The starting design is an 86-residue minibinder that lays three helices against the largely helical surface of its target, an ESAT-6-like protein from Actinomycetota. Every structure and every effect on binding described here is computed, not measured.

Target sequence: MNGIRVTPEQLATLSGRLNSGSATIEGELRAMAGALAPLGTDWAGMAQQRFEMLWAEWQKSAEGLHQALTGIAQLLNQASINYAEAERQIAASFGRG

Starting binder sequence: SSKDLDEFLRLVRKLMKGGLSKGEQKKIFKKLMKIVRKIFKKFRKKLKKLFKDLNVSKKKTKEVMGILDKLEKIIIDFLNDIEDIV

The two are predicted to dock like this:
């Protein structure tokens, strides 16, 4: 109650900032990965196998990050919807005569 | 930031072009690692601020920071492995 007070509009704005920030971070991760991939393919044998193993773990971790950030964004969106509905129901109860 | 990413990409291109001494290559790998650490520090700072503004739980924040730490480690380990080969 004495914490952060958020309007539906402020919550939507913050959710948009999270989505935009997530997209920027994921884009930079992709750019770094794309630049590094040719380094891995220029070696025969053990170095190439080592890179492929590390790259598989990279993809798995990057997907985990995407899912975690998406999940947070979805929770915020649902909270905004629930908050706006509660306000509408309160206003409607006062408006009925 | 885009500036740090641009420098990272430039240095990788310089490595791929060839014609560098072993010493020059090792210097570039060390610069790349410094840039990676700087980029991930900015990622963590940006997401921590957004999560604080959004009142995301400490548990969920730790989860995301852990994933970023793992991603950073993978790139650093990769760069170290290549540096050791050259």
């Amino acid at each position: 109650m004495n914490g952060i007070r958020v309007t539906p509009e402020q919550l939507a704005t913050l959710s948009g900032r999270l989505n935009s920030g997530s997209a920027t971070i994921e884009g930079e991760l992709r750019a770094m990965a794309g630049a590094l991939a040719p380094l891995g393919t220029d070696w025969a044998g053990m170095a190439q196998q080592r890179f492929e193993m590390l790259w598989a773990e990279w993809q798995k971790s990057a997907e985990g990050l995407h899912q975690a950030l998406t999940g947070i964004a979805q929770l915020l969106n649902q909270a905004s919807i629930n908050y706006a509905e509660a306000e509408r129901q309160i206003a409607a109860s006062f408006g009925r005569g | 930031s885009s500036k740090d990413l641009d420098e990272f990409l430039r240095l990788v291109r310089k490595l791929m072009k060839g014609g560098l001494s072993k010493g020059e290559q090792k210097k570039i790998f060390k610069k790349l690692m410094k840039i990676v650490r700087k980029i991930f520090k900015k990622f963590r700072k940006k997401l921590k601020k957004l999560f604080k503004d959004l009142n995301v739980s400490k548990k969920k924040t730790k989860e995301v920071m852990g994933i970023l730490d793992k991603l950073e480690k993978i790139i650093i380990d990769f760069l170290n492995d290549i540096e050791d080969i050259v």

The binder's first helix lies along the target from Glu28 to Leu39. Its second covers a hydrophobic strip that includes target Leu18, Ile25, Leu69 and Ile72. Its third runs past target Leu65, Trp58 and Phe51, and forms a salt bridge from binder Asp81 to target Arg50.

Each step mutates the best binder so far, called the parent, and is judged against it.

## Step 1: Phe43→Trp

Phe43→Trp is predicted to be deleterious, so the parent stays. The phenylalanine, in helix 2, rests against target Ile25, Glu28 and Leu29. With tryptophan, the binder cannot be placed on the target with confidence. The larger ring may not fit, but there are no reliable contacts to confirm this.

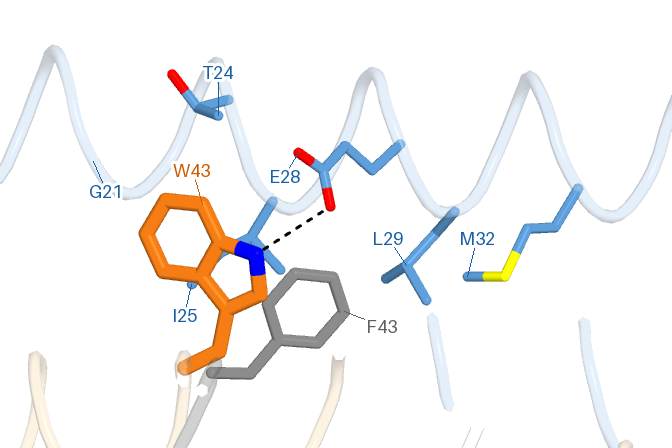
Phe43→Trp near target Ile25, Glu28 and Leu29, with the old side chain gray, the new one orange and target residues blue. Dashes in these pictures mark polar contacts in a single prediction; the text counts only contacts that most of the models share.

## Step 2: Leu47→Tyr, Asp53→Glu, Ile75→Met, Asn80→Ser

Together, Leu47→Tyr, Asp53→Glu, Ile75→Met and Asn80→Ser score far above the parent, and all four are carried forward. In helix 2, Tyr47 keeps the leucine's contacts with target Ile25 and Leu69, adds Leu18, and hydrogen-bonds to target Ser22. Binder Asp53 only grazes target Leu14, whereas the longer glutamate forms a salt bridge with target Arg17.

In helix 3, flexible Met75 retains target Met32 and Trp58 and also reaches Ala33 and Leu36. Position 80 makes no lasting contact in either form. Elsewhere, binder Val12 and Leu15 gain target Leu39, and binder Leu79 gains target Leu36. Broader packing and new polar pairings plausibly both help, but this step cannot divide the credit.

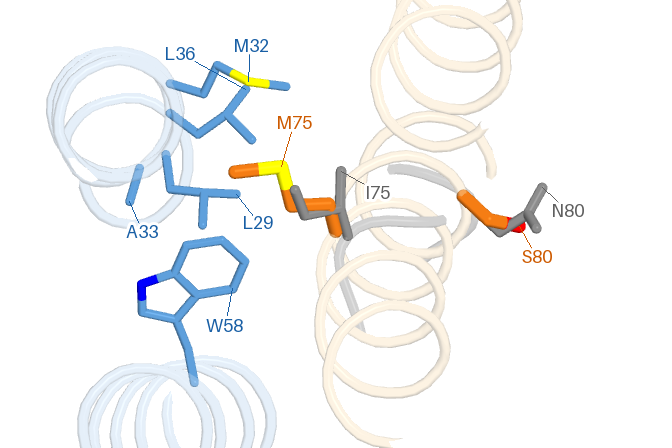
Ile75→Met and Asn80→Ser, shown with target Met32, Ala33, Leu36 and Trp58.

## Step 3: Leu71→Ala

Leu71→Ala scores far below the parent and is dropped. This helix 3 leucine sits against target Trp58, Ser61 and Ala62, while alanine holds no steady contact. The binder shifts, and its Phe78 loses target Leu39, Gly40 and Trp55. The leucine's bulk probably helps seat the whole helix.

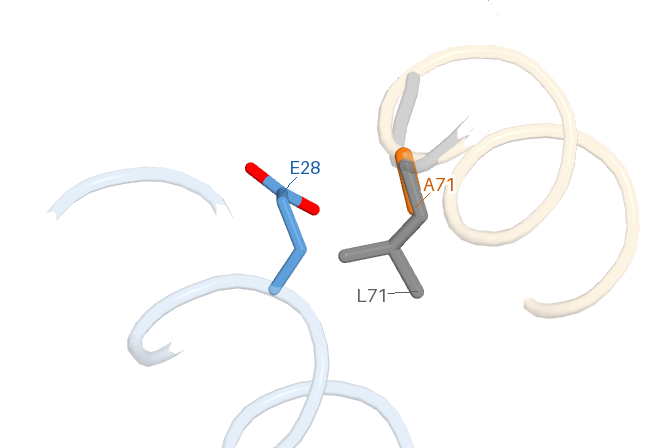
Leu71→Ala with target Glu28, the old binder superimposed on the new pose.

## Step 4: Met75→Lys

The prediction for Met75→Lys is strongly deleterious. Methionine lies among target Met32, Ala33, Leu36 and Trp58, and the lysine variant yields no trustworthy complex. Both side chains are long and flexible, so the likely problem is burying a charge in a nonpolar site. Met75 stays.

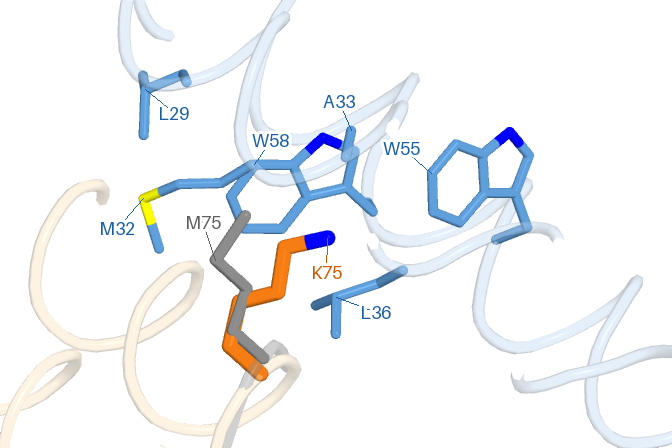
Met75→Lys among target Met32, Ala33, Leu36 and Trp58.

## Step 5: Tyr47→Leu

The reversion Tyr47→Leu scores below the parent. Tyrosine's packing on target Leu18, Ile25 and Leu69 disappears, along with its hydrogen bond to Ser22. The binder adopts a different pose, with the leucine against target Leu54. This isolates one mutation from step 2 and supports keeping Tyr47, whose ring and hydroxyl may together hold helix 2 in register.

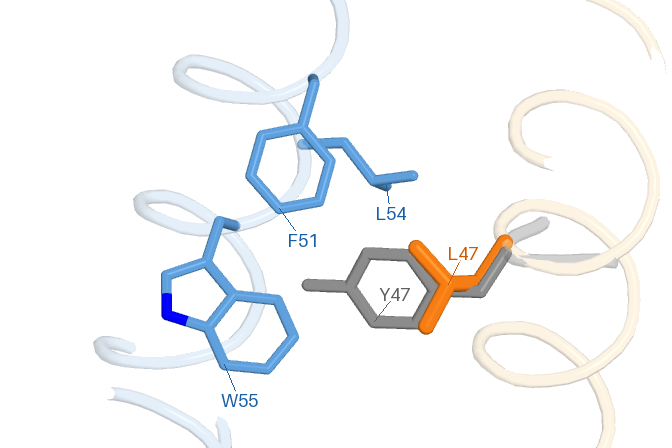
Tyr47→Leu with target Phe51, Leu54 and Trp55, the old binder overlaid on the new pose.

## Step 6: Leu79→Tyr

Leu79→Tyr, in helix 3, is predicted to be highly deleterious and is discarded. Either residue touches target Leu36, but the neighbors change. Binder Met75 loses target Ala33, and binder Phe78 loses target Gly40 and Trp55. New contacts, from binder Phe40 to target Trp58 and binder Ile85 to target Ala47, evidently do not compensate. The bulkier ring may disturb how the helix settles.

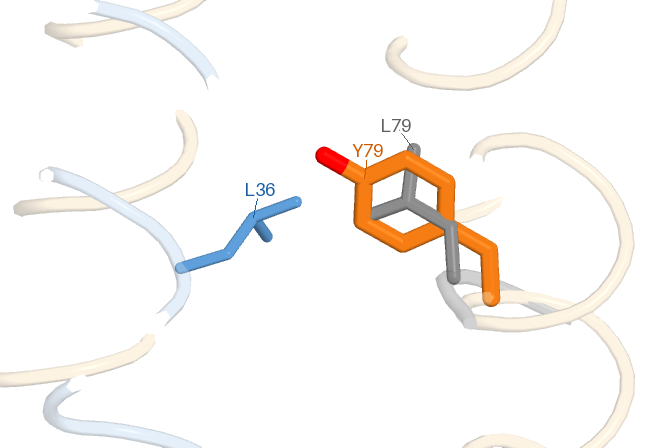
Leu79→Tyr beside target Leu36.

## Step 7: Leu54→Phe

With Leu54→Phe, the design scores below the parent, which is retained. Near the end of helix 2, the ring keeps the leucine's contacts with target Leu14 and Leu76 and adds Leu18. Binder Phe51 gains target Leu69, but binder Leu50 loses target Leu18. Crowding is possible, though these contacts do not clearly explain the result.

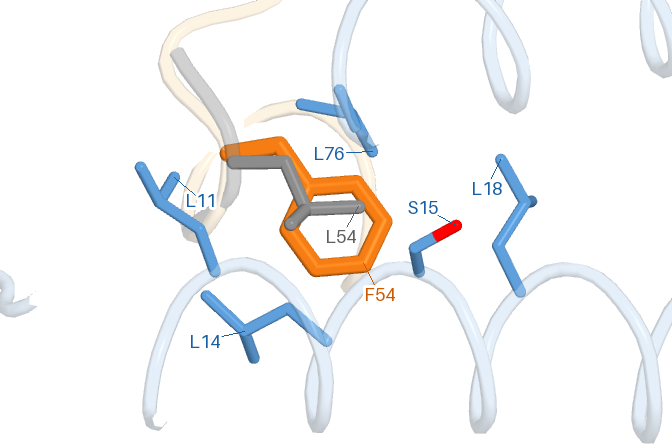
Leu54→Phe with target Leu14, Leu18 and Leu76.

## Step 8: Met16→Lys, Phe43→Gln, Asn55→Gly, Met75→Ile

The combination of Met16→Lys, Phe43→Gln, Asn55→Gly and Met75→Ile falls far below the parent, and none is kept. In helix 1, Lys16 holds target Leu39 but gives up Pro38 and Asp42. Binder Gln43 holds target Ile25 but not Glu28 or Leu29, and binder Ile75 no longer reaches target Ala33. Loop position 55 has no steady contact either way.

Binder Val12 and Leu15 also lose target Leu39, and binder Tyr47 loses target Leu18. Thinner packing on all three helices is a likely cause, but no single mutation can be blamed.

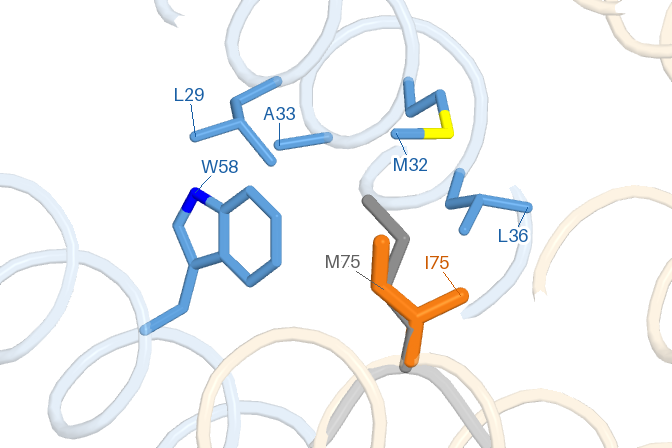
Met75→Ile with target Met32, Ala33, Leu36 and Trp58.

## Step 9: Val64→Trp

Val64→Trp is predicted to be strongly deleterious. The compact valine in helix 3 meets target Leu69, whereas tryptophan leaves the binder without a dependable placement. There is probably too little room between the helices for so large a ring. Valine remains.

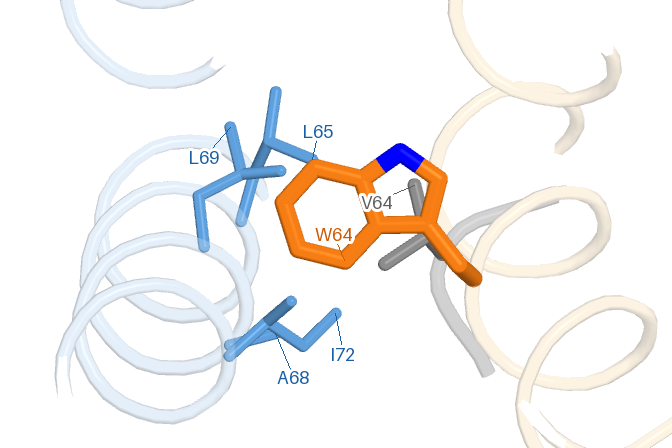
Val64→Trp laid onto the parent's pose, near target Leu65, Ala68, Leu69 and Ile72.

## Step 10: Val56→Thr

Val56→Thr is predicted to be neutral, leaving the parent in place. From the loop between helices 2 and 3, valine packs against target Ile72, which threonine only brushes. Their similar branched shapes may explain why the added hydroxyl is tolerated.

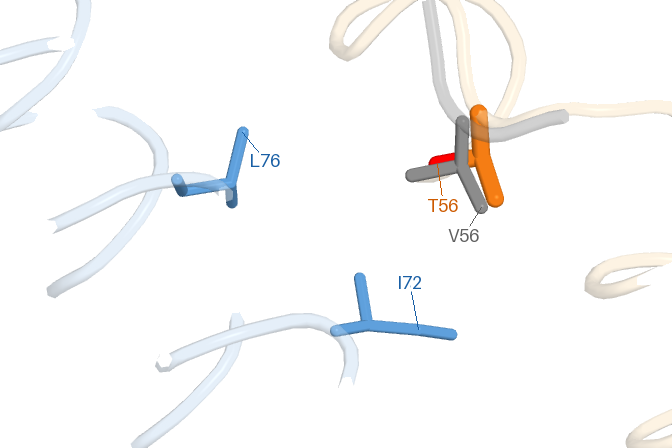
Val56→Thr near target Ile72 and Leu76.

## Step 11: Val56→Gly

At the same position, Val56→Gly scores below the parent and is set aside. The contact with target Ile72 is now gone. Read alongside threonine, this suggests that the loop benefits from a small branched side chain, either to cover the target or to limit backbone flexibility.

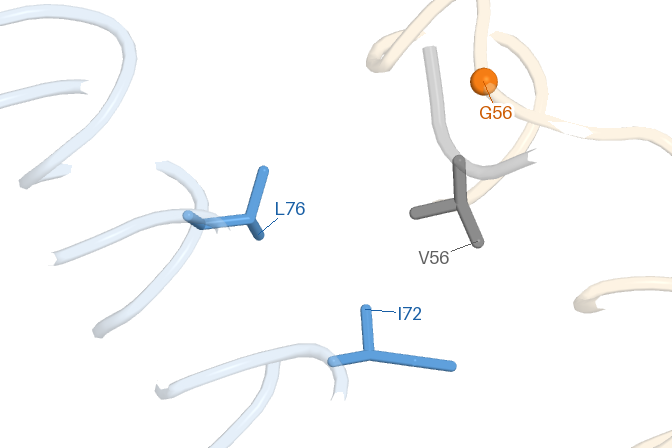
Val56→Gly near target Ile72 and Leu76.

## Step 12: Ile85→Phe

Ile85→Phe is predicted to be beneficial, and the variant becomes the parent. At the end of helix 3, isoleucine merely skims target Trp43, Ala44, Ala47 and Phe51. Phenylalanine packs against target Trp43, Ala47 and Phe51. Its longer reach and flat ring seem to suit this aromatic patch, at least in this parent.

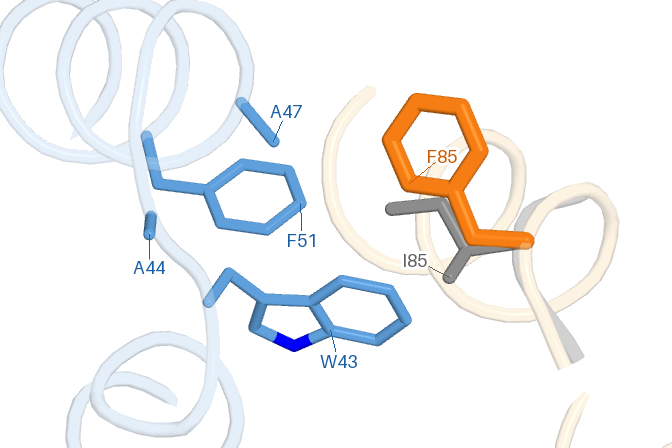
Ile85→Phe with target Trp43, Ala44, Ala47 and Phe51.

## Step 13: Phe51→His

Phe51→His puts the design far below the parent and is rejected. The binder's phenylalanine, in helix 2, lies on target Leu69 and Ile72, while histidine makes only glancing contact with target Leu18 and Ile72. Farther away, binder Leu71 loses a backbone hydrogen bond to target Trp58, and binder Met75 loses target Trp55. A polar ring is probably a poor match for this aliphatic surface.

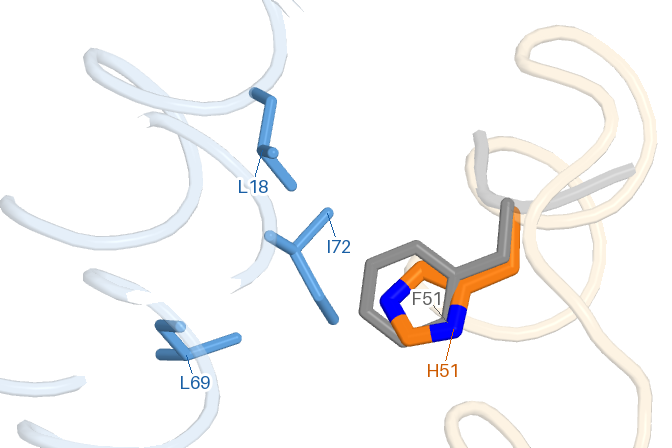
Phe51→His with target Leu18, Leu69 and Ile72.

## Step 14: Lys46→Phe

Lys46→Phe scores above the parent and is carried forward. The helix 2 lysine hardly reaches target Ile25, whereas phenylalanine covers both Gly21 and Ile25. Glycine leaves an open patch on a helix, which a flat ring can plausibly fill. Binder Phe43, Leu50 and Phe51 also gain contacts, with target Met32, Leu14 and Leu18 respectively.

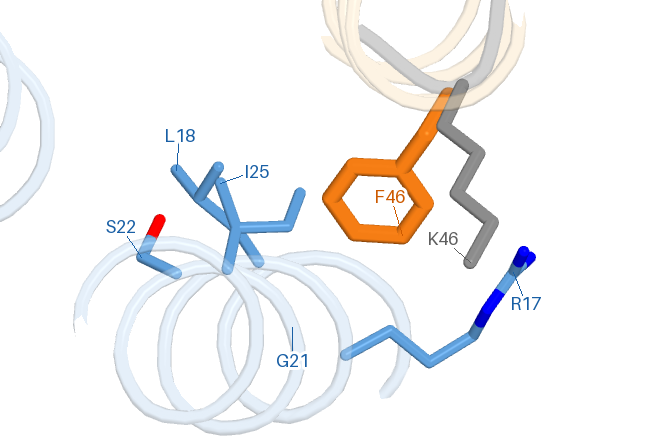
Lys46→Phe with target Leu18, Gly21, Ser22 and Ile25.

## Step 15: Phe85→Ile

The reversion Phe85→Ile is predicted to be neutral, so Phe85 stays. Isoleucine keeps target Phe51 but not Trp43 or Ala47, while binder Leu5 gains target Ala31. The ring's advantage in step 12 does not reappear now that binder Phe46 is present. The contacts do not say why, so that benefit is best treated as uncertain or dependent on context.

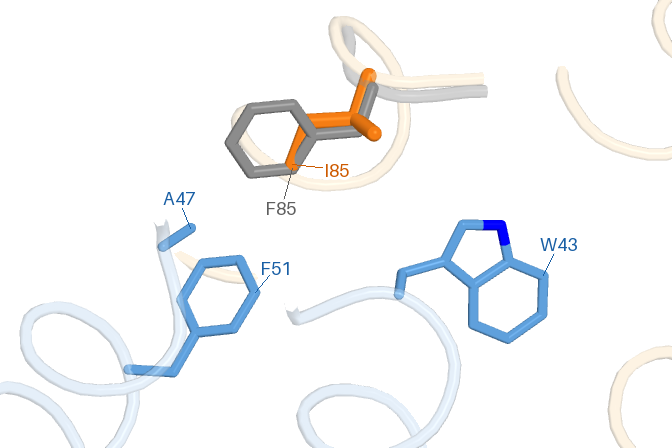
Phe85→Ile with target Trp43, Ala47 and Phe51.

## Step 16: Phe78→Ile

Phe78→Ile scores about level with the parent and is not adopted. In helix 3, isoleucine retains target Phe51 and Trp55, gives up Leu36, Leu39 and Gly40, and adds target Leu54. Other contacts are traded too: binder Met75 loses target Ala33 and Trp55, for example, while binder Asp81 gains packing on target Arg50. Even a residue with many partners can apparently be replaced by another hydrophobic one.

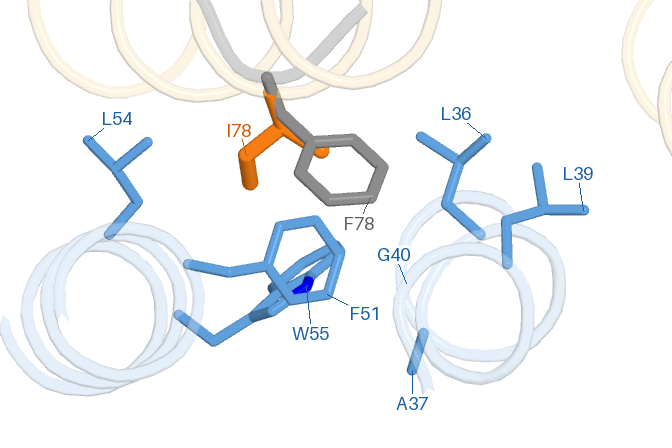
Phe78→Ile with target Leu36, Leu39, Phe51, Leu54 and Trp55.

## Step 17: Phe51→Leu

For Phe51→Leu, the prediction is neutral and the parent is unchanged. Leucine touches target Leu18 and Ile72, just as phenylalanine does in this parent. Binder Phe46 gains target Leu18, while binder Glu53 and Leu68 lose target Leu14 and Leu65 respectively. The contrast with histidine suggests that this position needs hydrophobicity more than a ring.

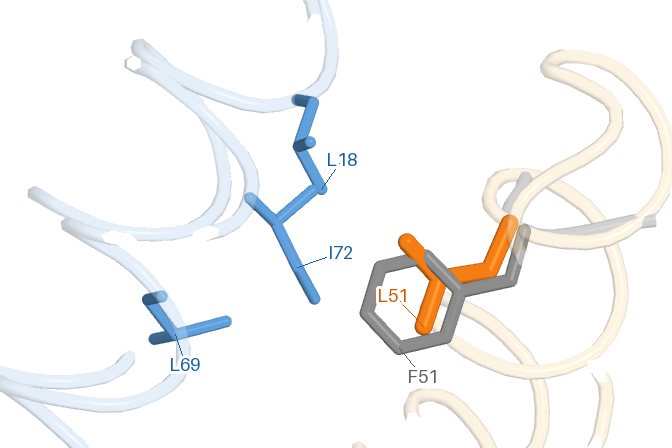
Phe51→Leu with target Leu18, Leu69 and Ile72.

## Step 18: Phe8→Leu

Phe8→Leu scores much the same as the parent, and phenylalanine stays. The smaller helix 1 residue keeps target Met32 but loses Leu36. Binder Val36 and Phe40 pick up target Met32 as binder Phe43 lets go of it, so local repacking may absorb the change.

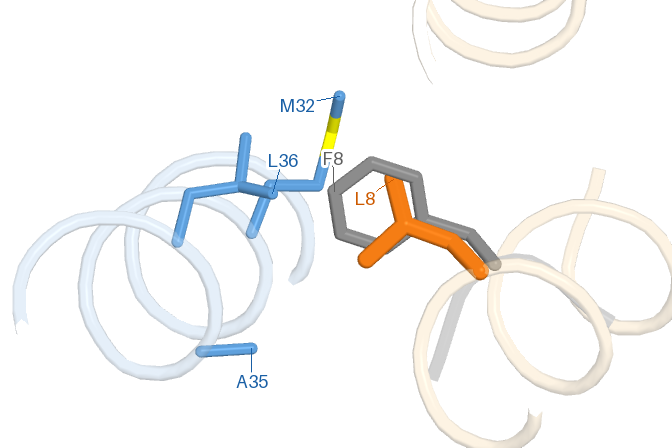
Phe8→Leu with target Met32, Ala35 and Leu36.

## Step 19: Lys70→Arg

Lys70→Arg is predicted to be neutral and is not kept. The helix 3 lysine packs against target Glu57 and forms a salt bridge with it, while arginine only grazes target Ser61. The bridge seems to contribute little, as is common when water competes for both charges.

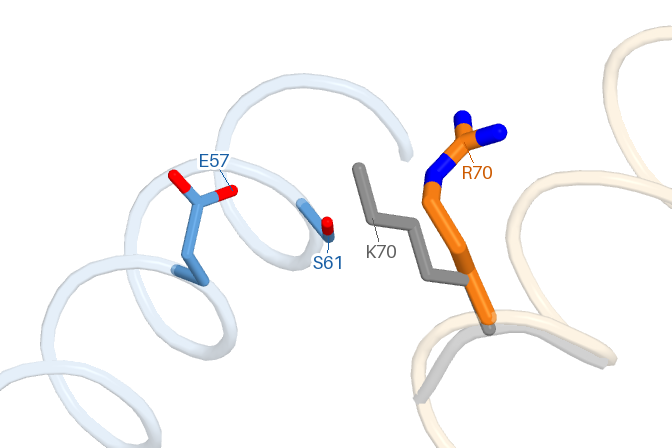
Lys70→Arg with target Glu57 and Ser61.

## The resulting design

The best design is the one from step 14, which scores far above the start and has a confidently predicted interface. It carries Lys46→Phe, Leu47→Tyr, Asp53→Glu, Ile75→Met, Asn80→Ser and Ile85→Phe.

Final binder sequence: SSKDLDEFLRLVRKLMKGGLSKGEQKKIFKKLMKIVRKIFKKFRKFYKKLFKELNVSKKKTKEVMGILDKLEKIMIDFLSDIEDFV

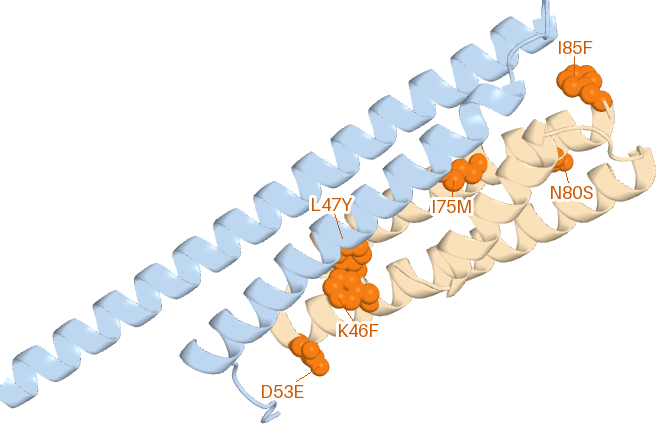
The final complex, with the target pale blue, the binder pale orange and side chains that differ from the start as orange spheres.

Against this target, the predictions favor a long, closely fitted hydrophobic face. On binder helix 2, they favor phenylalanine at 43, another at 46 over target Gly21 and Ile25, and tyrosine at 47 to pair with target Ser22. Binder position 51 accepts phenylalanine or leucine. On helix 3, they favor leucine at 71 and a nonpolar residue such as methionine at 75, both against target Trp58. The salt bridge from binder Glu53 to target Arg17 may help, but is never tested alone.

Binder positions 8, 78 and 85 each tolerate a smaller hydrophobic residue in the final design, and loop position 56 accepts valine or threonine. The predictions disfavor lysine at 75, histidine at 51, cutting back the side chains at 56 or 71, and introducing bulkier aromatic residues at 43, 54, 64 or 79. Added rings fare best where they reach target surface that the binder has only lightly covered.